Student: How does a binder grip a site where acidic and basic side chains surround a hydrophobic patch? The target is a Streptomyces DUF4192 family protein: MTIEVEARMRLIDVEIDRYDWSTFECGCGKTAAHLADDLRLLAEAQSREGARALRIDDHALIQSFPQEPAVPVAAVLMAALSGDLAVGARVVCLDLLLRLVDTDDEDSAETCQSIARQGLWGLYRDLWSNTHPDLVIYAYLVLRVIETDEERLRTYRDSGRIQLPDHLAD

The starting design is an 86-residue minibinder: MDEKLQKKIERFKRRADRDIFRILELRKGKKPEDEEDDVTDDIDDDDDLTFTFRVKYDEDKGKINVKAKLTDSDGEVIDEEEVVVN

Backbone model:
Amino acid sequence: MTIEVEARMRLIDVEIDRYDWSTFECGCGKTAAHLADDLRLLAEAQSREGARALRIDDHALIQSFPQEPAVPVAAVLMAALSGDLAVGARVVCLDLLLRLVDTDDEDSAETCQSIARQGLWGLYRDLWSNTHPDLVIYAYLVLRVIETDEERLRTYRDSGRIQLPDHLAD
Amino acid sequence: MDEKLQKKIERFKRRADRDIFRILELRKGKKPEDEEDDVTDDIDDDDDLTFTFRVKYDEDKGKINVKAKLTDSDGEVIDEEEVVVN
Repeated sequence: MTIEVEARMRLIDVEIDRYDWSTFECGCGKTAAHLADDLRLLAEAQSREGARALRIDDHALIQSFPQEPAVPVAAVLMAALSGDLAVGARVVCLDLLLRLVDTDDEDSAETCQSIARQGLWGLYRDLWSNTHPDLVIYAYLVLRVIETDEERLRTYRDSGRIQLPDHLAD
Repeated sequence: MDEKLQKKIERFKRRADRDIFRILELRKGKKPEDEEDDVTDDIDDDDDLTFTFRVKYDEDKGKINVKAKLTDSDGEVIDEEEVVVN
């Protein structure tokens, strides 16, 4: 009988390990060394509430101002979004990404937007998803910030397949 | 209106849409305990723009009304948006 090894490295694990998190000052006033474990927990979260309880946003941002780990966090979120996530964790990842691409520091915001654009079609896949209405809405909000081809986004929005709240549909 | 201020206004409008949706998401399936919530962000030292939300539950119609307002340092309303949801 062969013993199977079921552990495998996820894309998020590789992306997390690309950074020395101890070199970043965190929004909490400490180094960001804890974020490596917190981001792994985010990818494993089974509920929206569990994912939000990690409060990763408090470490990457102070209100709308990015902290030093903001750009690395955006990169890790894109790796997470390319893989399998529970719906609630995916919503929280998109929500956090949305905040990171639209911060008060133009250079940080533009860098995060560039990172998100590298996964553009993953965002459109989430937009096109039947999985959960909130997932569709958060994907749309991210695309509205990062998509440079406004006509493409409008075409997908107006396709009749996706439903948005009235305040977003116009 | 100068280009820097226009960019700030556009940024606040994007954030208003996001924040209205987040308020609606968090209150989905629940009646508000408070009839109004005011949320103010200090956004820019240069212009002192103020961004507020007001949330009301209309019991007669079973609807939630969310109003977002952007005001300058003189209290003038630069933009506002109102959303009514069942």

Tutor: Its first helix offers arginines to the target's acids, carboxylates to its arginines, and nonpolar side chains between them. Every structure and outcome here comes from computation, not experiment.

Student: Do A16I and E81R make the binder stickier? Helical A16 has no stable contact, and E81, on strand 4, grazes target H167.

Tutor: Yes, stickier by prediction, so both stay. R81 hydrogen-bonds to target H167's backbone, which may help, though I16, still without contacts, could contribute.

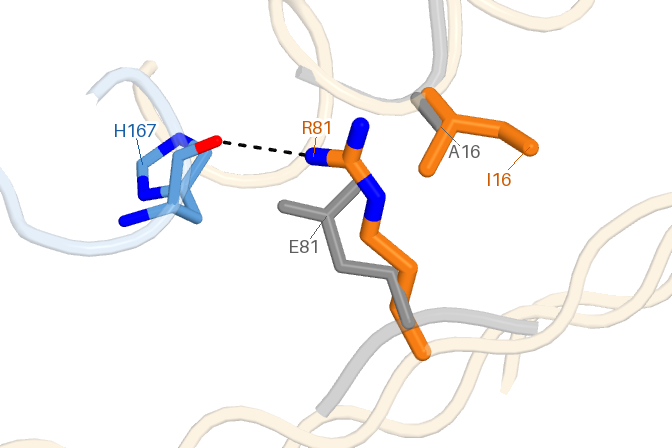
E81R and A16I near target H167, with old side chains gray, new ones orange and target residues blue. Dashes in these pictures mark polar contacts in a single prediction; only those that persist from model to model count as bonds in the text.

Student: Do the helix mutations R18Y and F21V push affinity up or down? R18 rests against target L98 and R99, and F21 against target D134, I137 and Y138.

Tutor: Predicted affinity goes up, and both carry forward. Y18 hydrogen-bonds to target D95 and lies against it, L98, R99 and Y138; V21 retains target I137 and Y138. Tyrosine plausibly suits this partly nonpolar patch, though neither mutation is isolated.

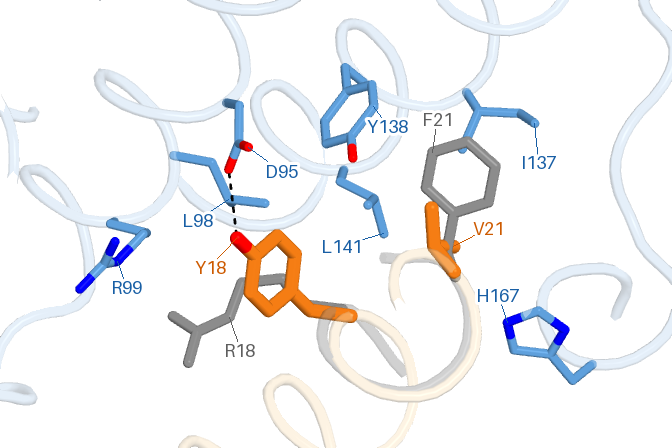
R18Y and F21V with target D95, L98, R99, I137 and Y138.

Student: Should we expect improvement from R11L and D17E? These helix residues form salt bridges with target D104 and R144, respectively.

Tutor: No, expect a steep decline. No reliable pose emerges. Leucine cannot pair with an acid, and glutamate's extra length may misplace its charge.

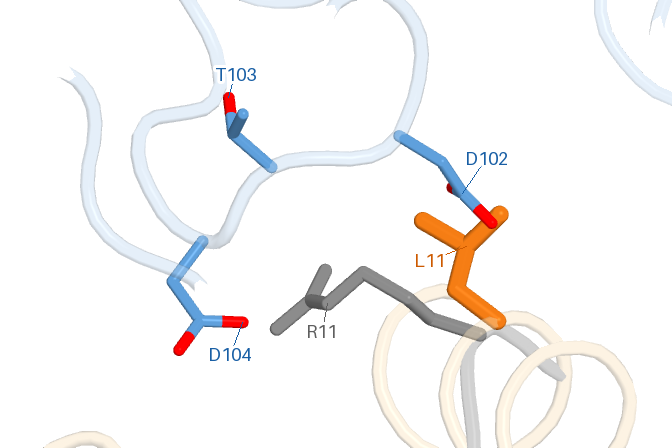
R11L overlaid on the earlier pose, near target D102, T103 and D104.

Student: Does F51L with R81K outperform the running best? Neither F51, on strand 2, nor R81 currently holds a stable contact.

Tutor: Yes, it outperforms in the model, and both stay. K81 hydrogen-bonds to target H167's backbone, a possible reason; L51 makes no lasting contact.

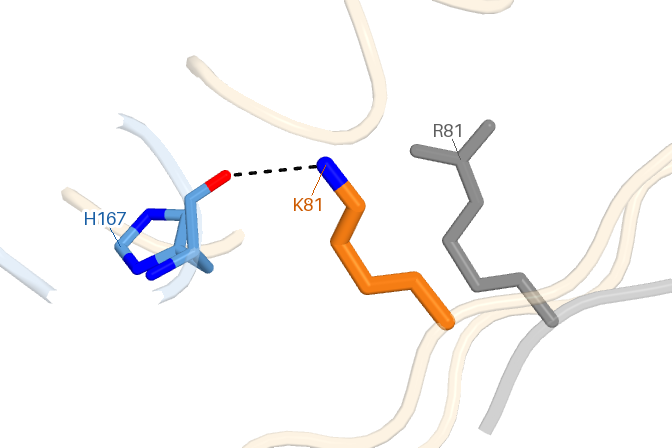
R81K beside target H167.

Student: Do M1S, in a loop, and D41S, on strand 1, make it stickier? Neither original residue engages the target.

Tutor: No, it is predicted to be about equally sticky, so neither is kept. The serines form no stable contacts either.

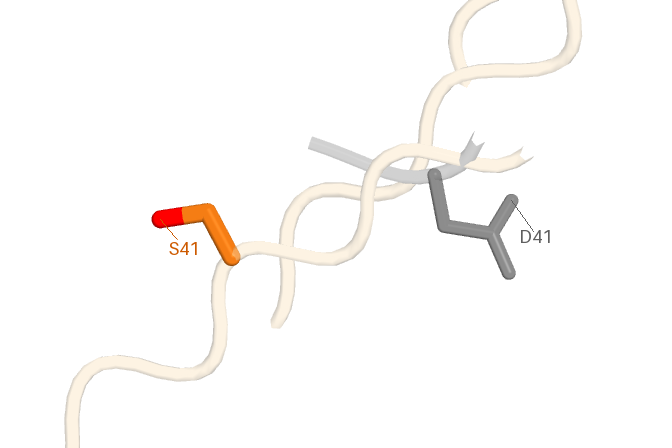
D41S, with the old binder overlaid on the new pose.

Student: Which way do R11E and R22M push affinity? R11 pairs with target D104; helical R22 pairs with target D95, near target R52.

Tutor: Sharply down, by prediction, with no dependable pose. Both mutations remove a positive partner for an acid, and E11 probably adds repulsion.

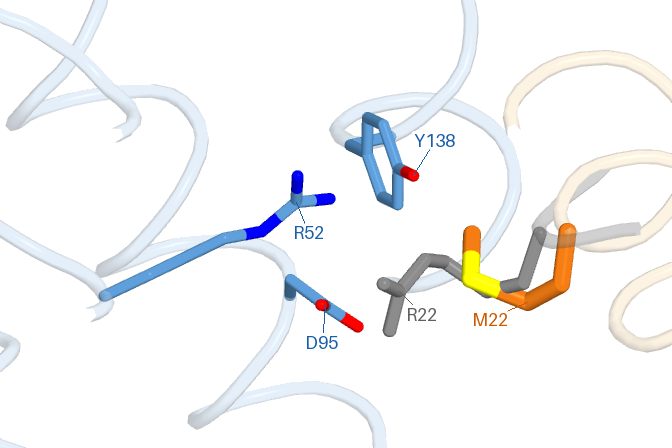
R22M with target R52, D95 and Y138.

Student: Should K7Y, R15F, V21A and V83S improve it? On the helix, K7 grazes target E106, R15 bonds to target D104 and D102's backbone, and V21 meets target I137 and Y138. V83, on strand 4, touches target H167.

Tutor: No, expect a large decline. Y7 hydrogen-bonds to target T103's backbone and S83 to target H167, but F15 and A21 only skim the surface. The lost salt bridge and packing likely outweigh those gains.

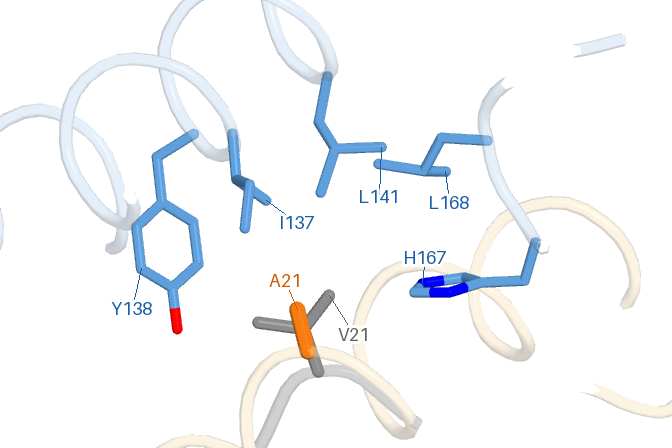
V21A with target I137, Y138 and H167.

Student: Does combining R11H, D17E, Y18L and E25S outperform the running best? The originals bond, respectively, to target D104, R144, D95, and the R48 and R52 pair.

Tutor: No, it underperforms badly in the prediction and has no trustworthy pose. Polar pairings are probably disrupted all along the helix, so no single mutation takes the blame.

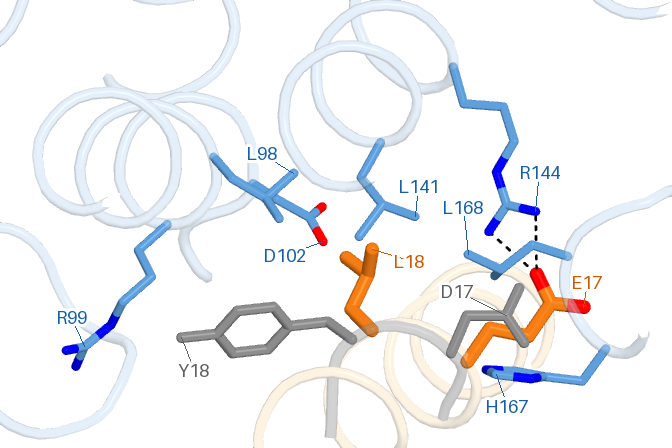
Y18L and D17E with target L98, R99, R144 and L168.

Student: Is it stickier with R14L, D17I, E25G and V83I? Helical R14 pairs with target D102, D17 with target R144, and E25 with target R48 and R52; V83 touches target H167.

Tutor: No, far less sticky in the model, and its placement is uncertain. Stripping out complementary charges is the likely cause.

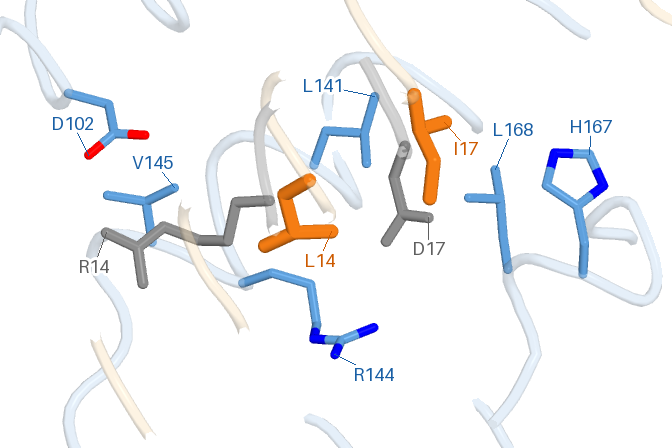
D17I and R14L with target D102, R144 and L168.

Student: Do D2S and K30G, in loops, and helical E10A move affinity up or down? None of the originals holds onto the target.

Tutor: Up, as computed, and all three carry forward. The replacements have no stable contacts either, so the interface doesn't explain the gain.

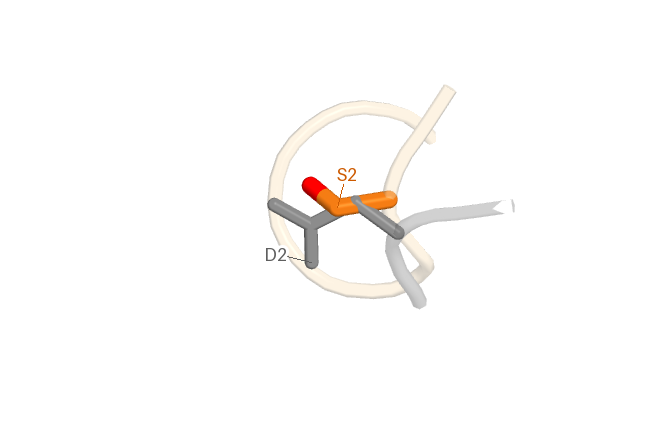
D2S, with no target residue close enough to draw.

Student: Should we expect improvement from the helix mutations K7R and F12L? K7 brushes target E106, and F12 has no lasting contact.

Tutor: No, expect no meaningful change; neither stays. R7 and R11 both gain salt bridges to target E106, but such pairs may barely repay the cost of shedding water.

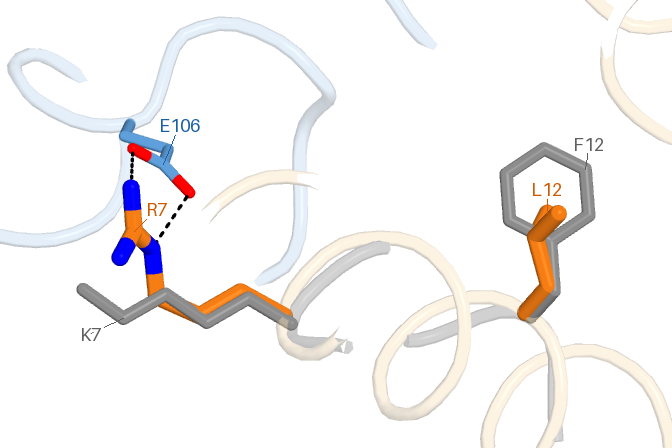
K7R and F12L with target E106.

Student: Does T40I with D47N and K63E outperform the running best? They sit on strand 1, a loop and strand 3, without stable contacts.

Tutor: No, they are predicted to perform alike, so these are dropped. The new residues remain unengaged, while binder D45 comes near the like charge of target D104.

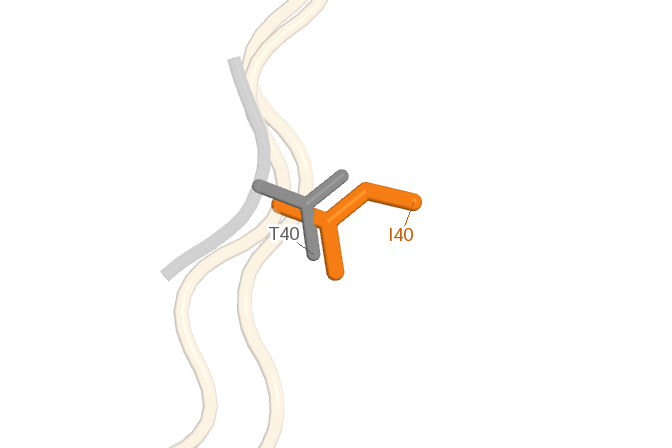
T40I, with no target residue close enough to draw.

Student: Do Y18R, R22H and E25I make it stickier? Y18 and R22 bond to target D95, and E25 to target R48, R52 and Y138.

Tutor: No, less sticky by prediction. R18 retains only target L98, H22 grazes target Y138, and I25 leans on target D134 and Y138. That packing apparently cannot replace the lost polar bonds.

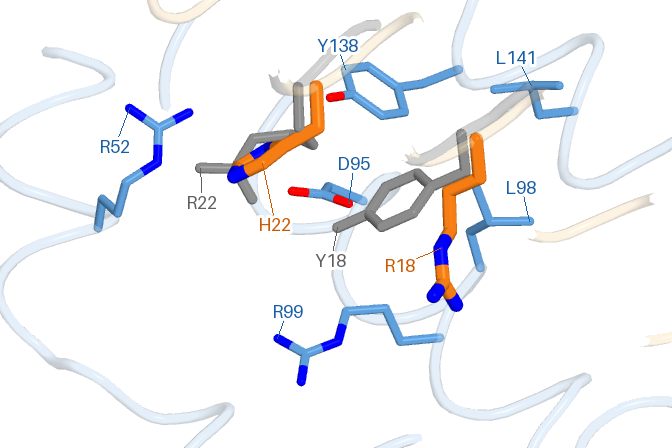
Y18R and R22H with target D95, L98, R99 and Y138.

Student: What about D42K and G62N, on strands 1 and 3: affinity up or down? Neither original has a steady target partner.

Tutor: Far down, in the model. Neither replacement gains a partner, while R15 loses its bond to target D102's backbone and E25 its packing against target R48. Replacing glycine might strain the fold, but the contacts leave the cause unclear.

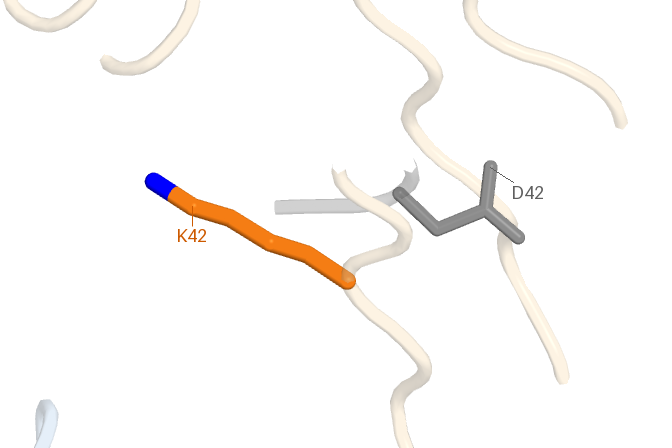
D42K, with the old binder overlaid on the new pose.

Student: Should K7R, T40I, D42K and E80T improve it? K7 brushes target E106; the others, including E80 on strand 4, lack stable contacts.

Tutor: Yes, improvement is expected, and all four stay. R7 and R11 pair with target E106, while the other replacements remain unengaged. Those bridges also appear in a neutral trial, so they aren't a full explanation. D42K is tolerated here, casting suspicion on G62N in the previous trial.

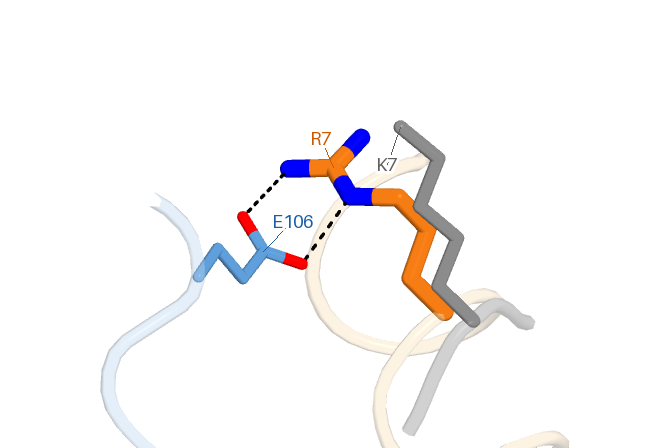
K7R beside target E106.

Student: Does R14K with K81R outperform the running best? R14 pairs with target D102, and K81 bonds to target H167's backbone.

Tutor: No, it is predicted to underperform severely. K14 makes a backbone hydrogen bond to target R144 but loses the bridge to target D102, which R15 picks up. R81 keeps its bond, so arginine's reach and branched tip may matter at position 14.

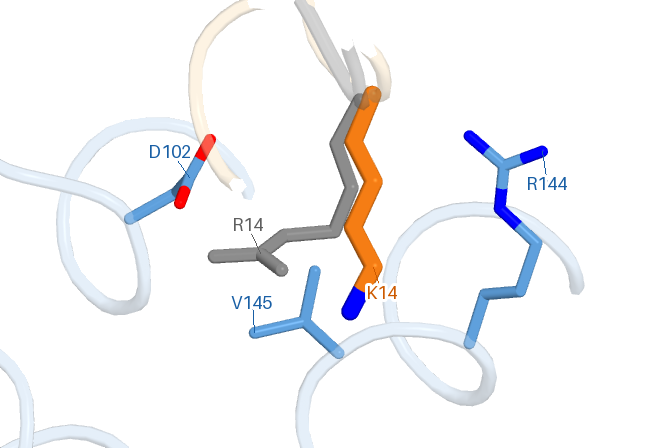
R14K with target D102, R144 and V145.

Student: Do D17L and V83T make it stickier? D17 pairs with target R144 and touches target L168; V83 rests on target H167.

Tutor: No, much less sticky by prediction, with no convincing pose. Leucine would leave target R144 without its partner, though T83 may share the blame.

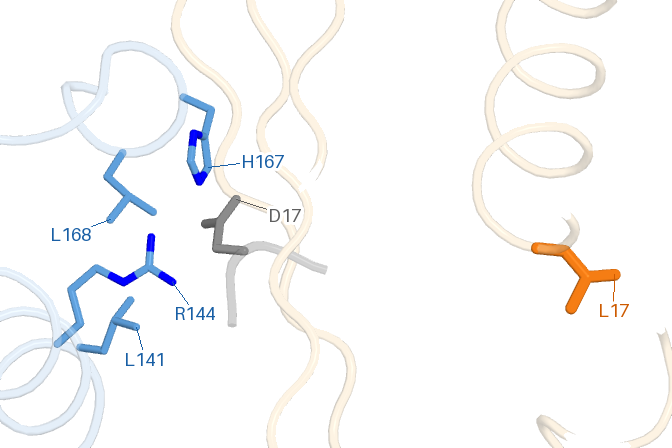
D17L overlaid on the earlier pose, near target R144, H167 and L168.

Student: Do R11G and D44S push affinity up or down? R11 touches target D102 and bridges target D104 and E106; D44, on strand 1, grazes target S64.

Tutor: Predicted affinity falls steeply. G11 scarcely reaches target D102, and S44 has no stable contact. Glycine forfeits the salt bridges and may loosen the helix.

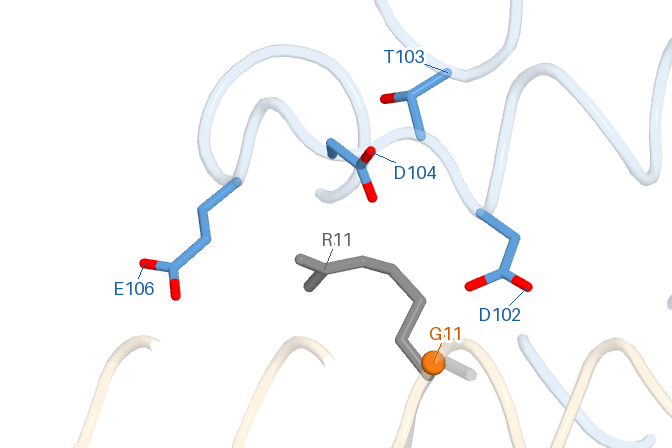
R11G with target D102, D104 and E106.

Student: Which design is best overall?

Tutor: The one carrying D2S, K7R, E10A, A16I, R18Y, F21V, K30G, T40I, D42K, F51L, E80T and E81K, predicted to bind far better than the start: MSEKLQRKIARFKRRIDYDIVRILELRKGGKPEDEEDDVIDKIDDDDDLTLTFRVKYDEDKGKINVKAKLTDSDGEVIDTKEVVVN

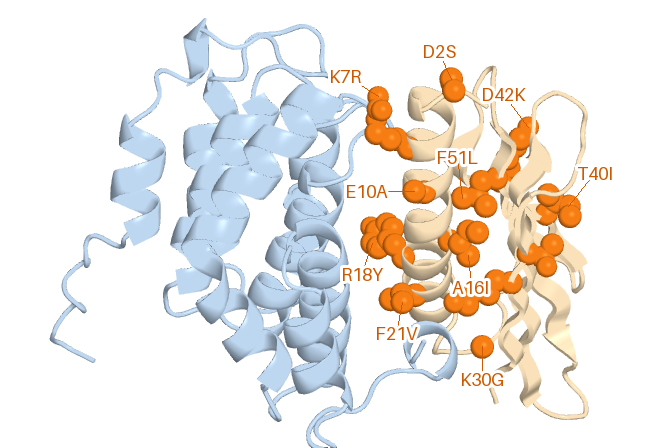
The final complex, with the target pale blue, the binder pale orange and changed side chains as orange spheres.

Student: So what does this target want from a binder?

Tutor: The predictions favor a helix whose charges mirror the site. Binder arginines 11, 14 and 15, joined by R7, face target D102, D104 and E106, and R22 meets target D95. Binder D17 pairs with target R144, and E25 with target R48 and R52.

Between those charges, they favor tyrosine at 18, offering a ring and a hydrogen bond, together with compact valine at 21. Binder I20 and V83 give target H167 nonpolar packing, while K81 bonds to its backbone.

They disfavor trading the paired charges for nonpolar, tiny or opposite ones. Even conservative D17E and R14K appear only in much poorer variants, although every trial combines mutations, so each single-position preference remains an inference.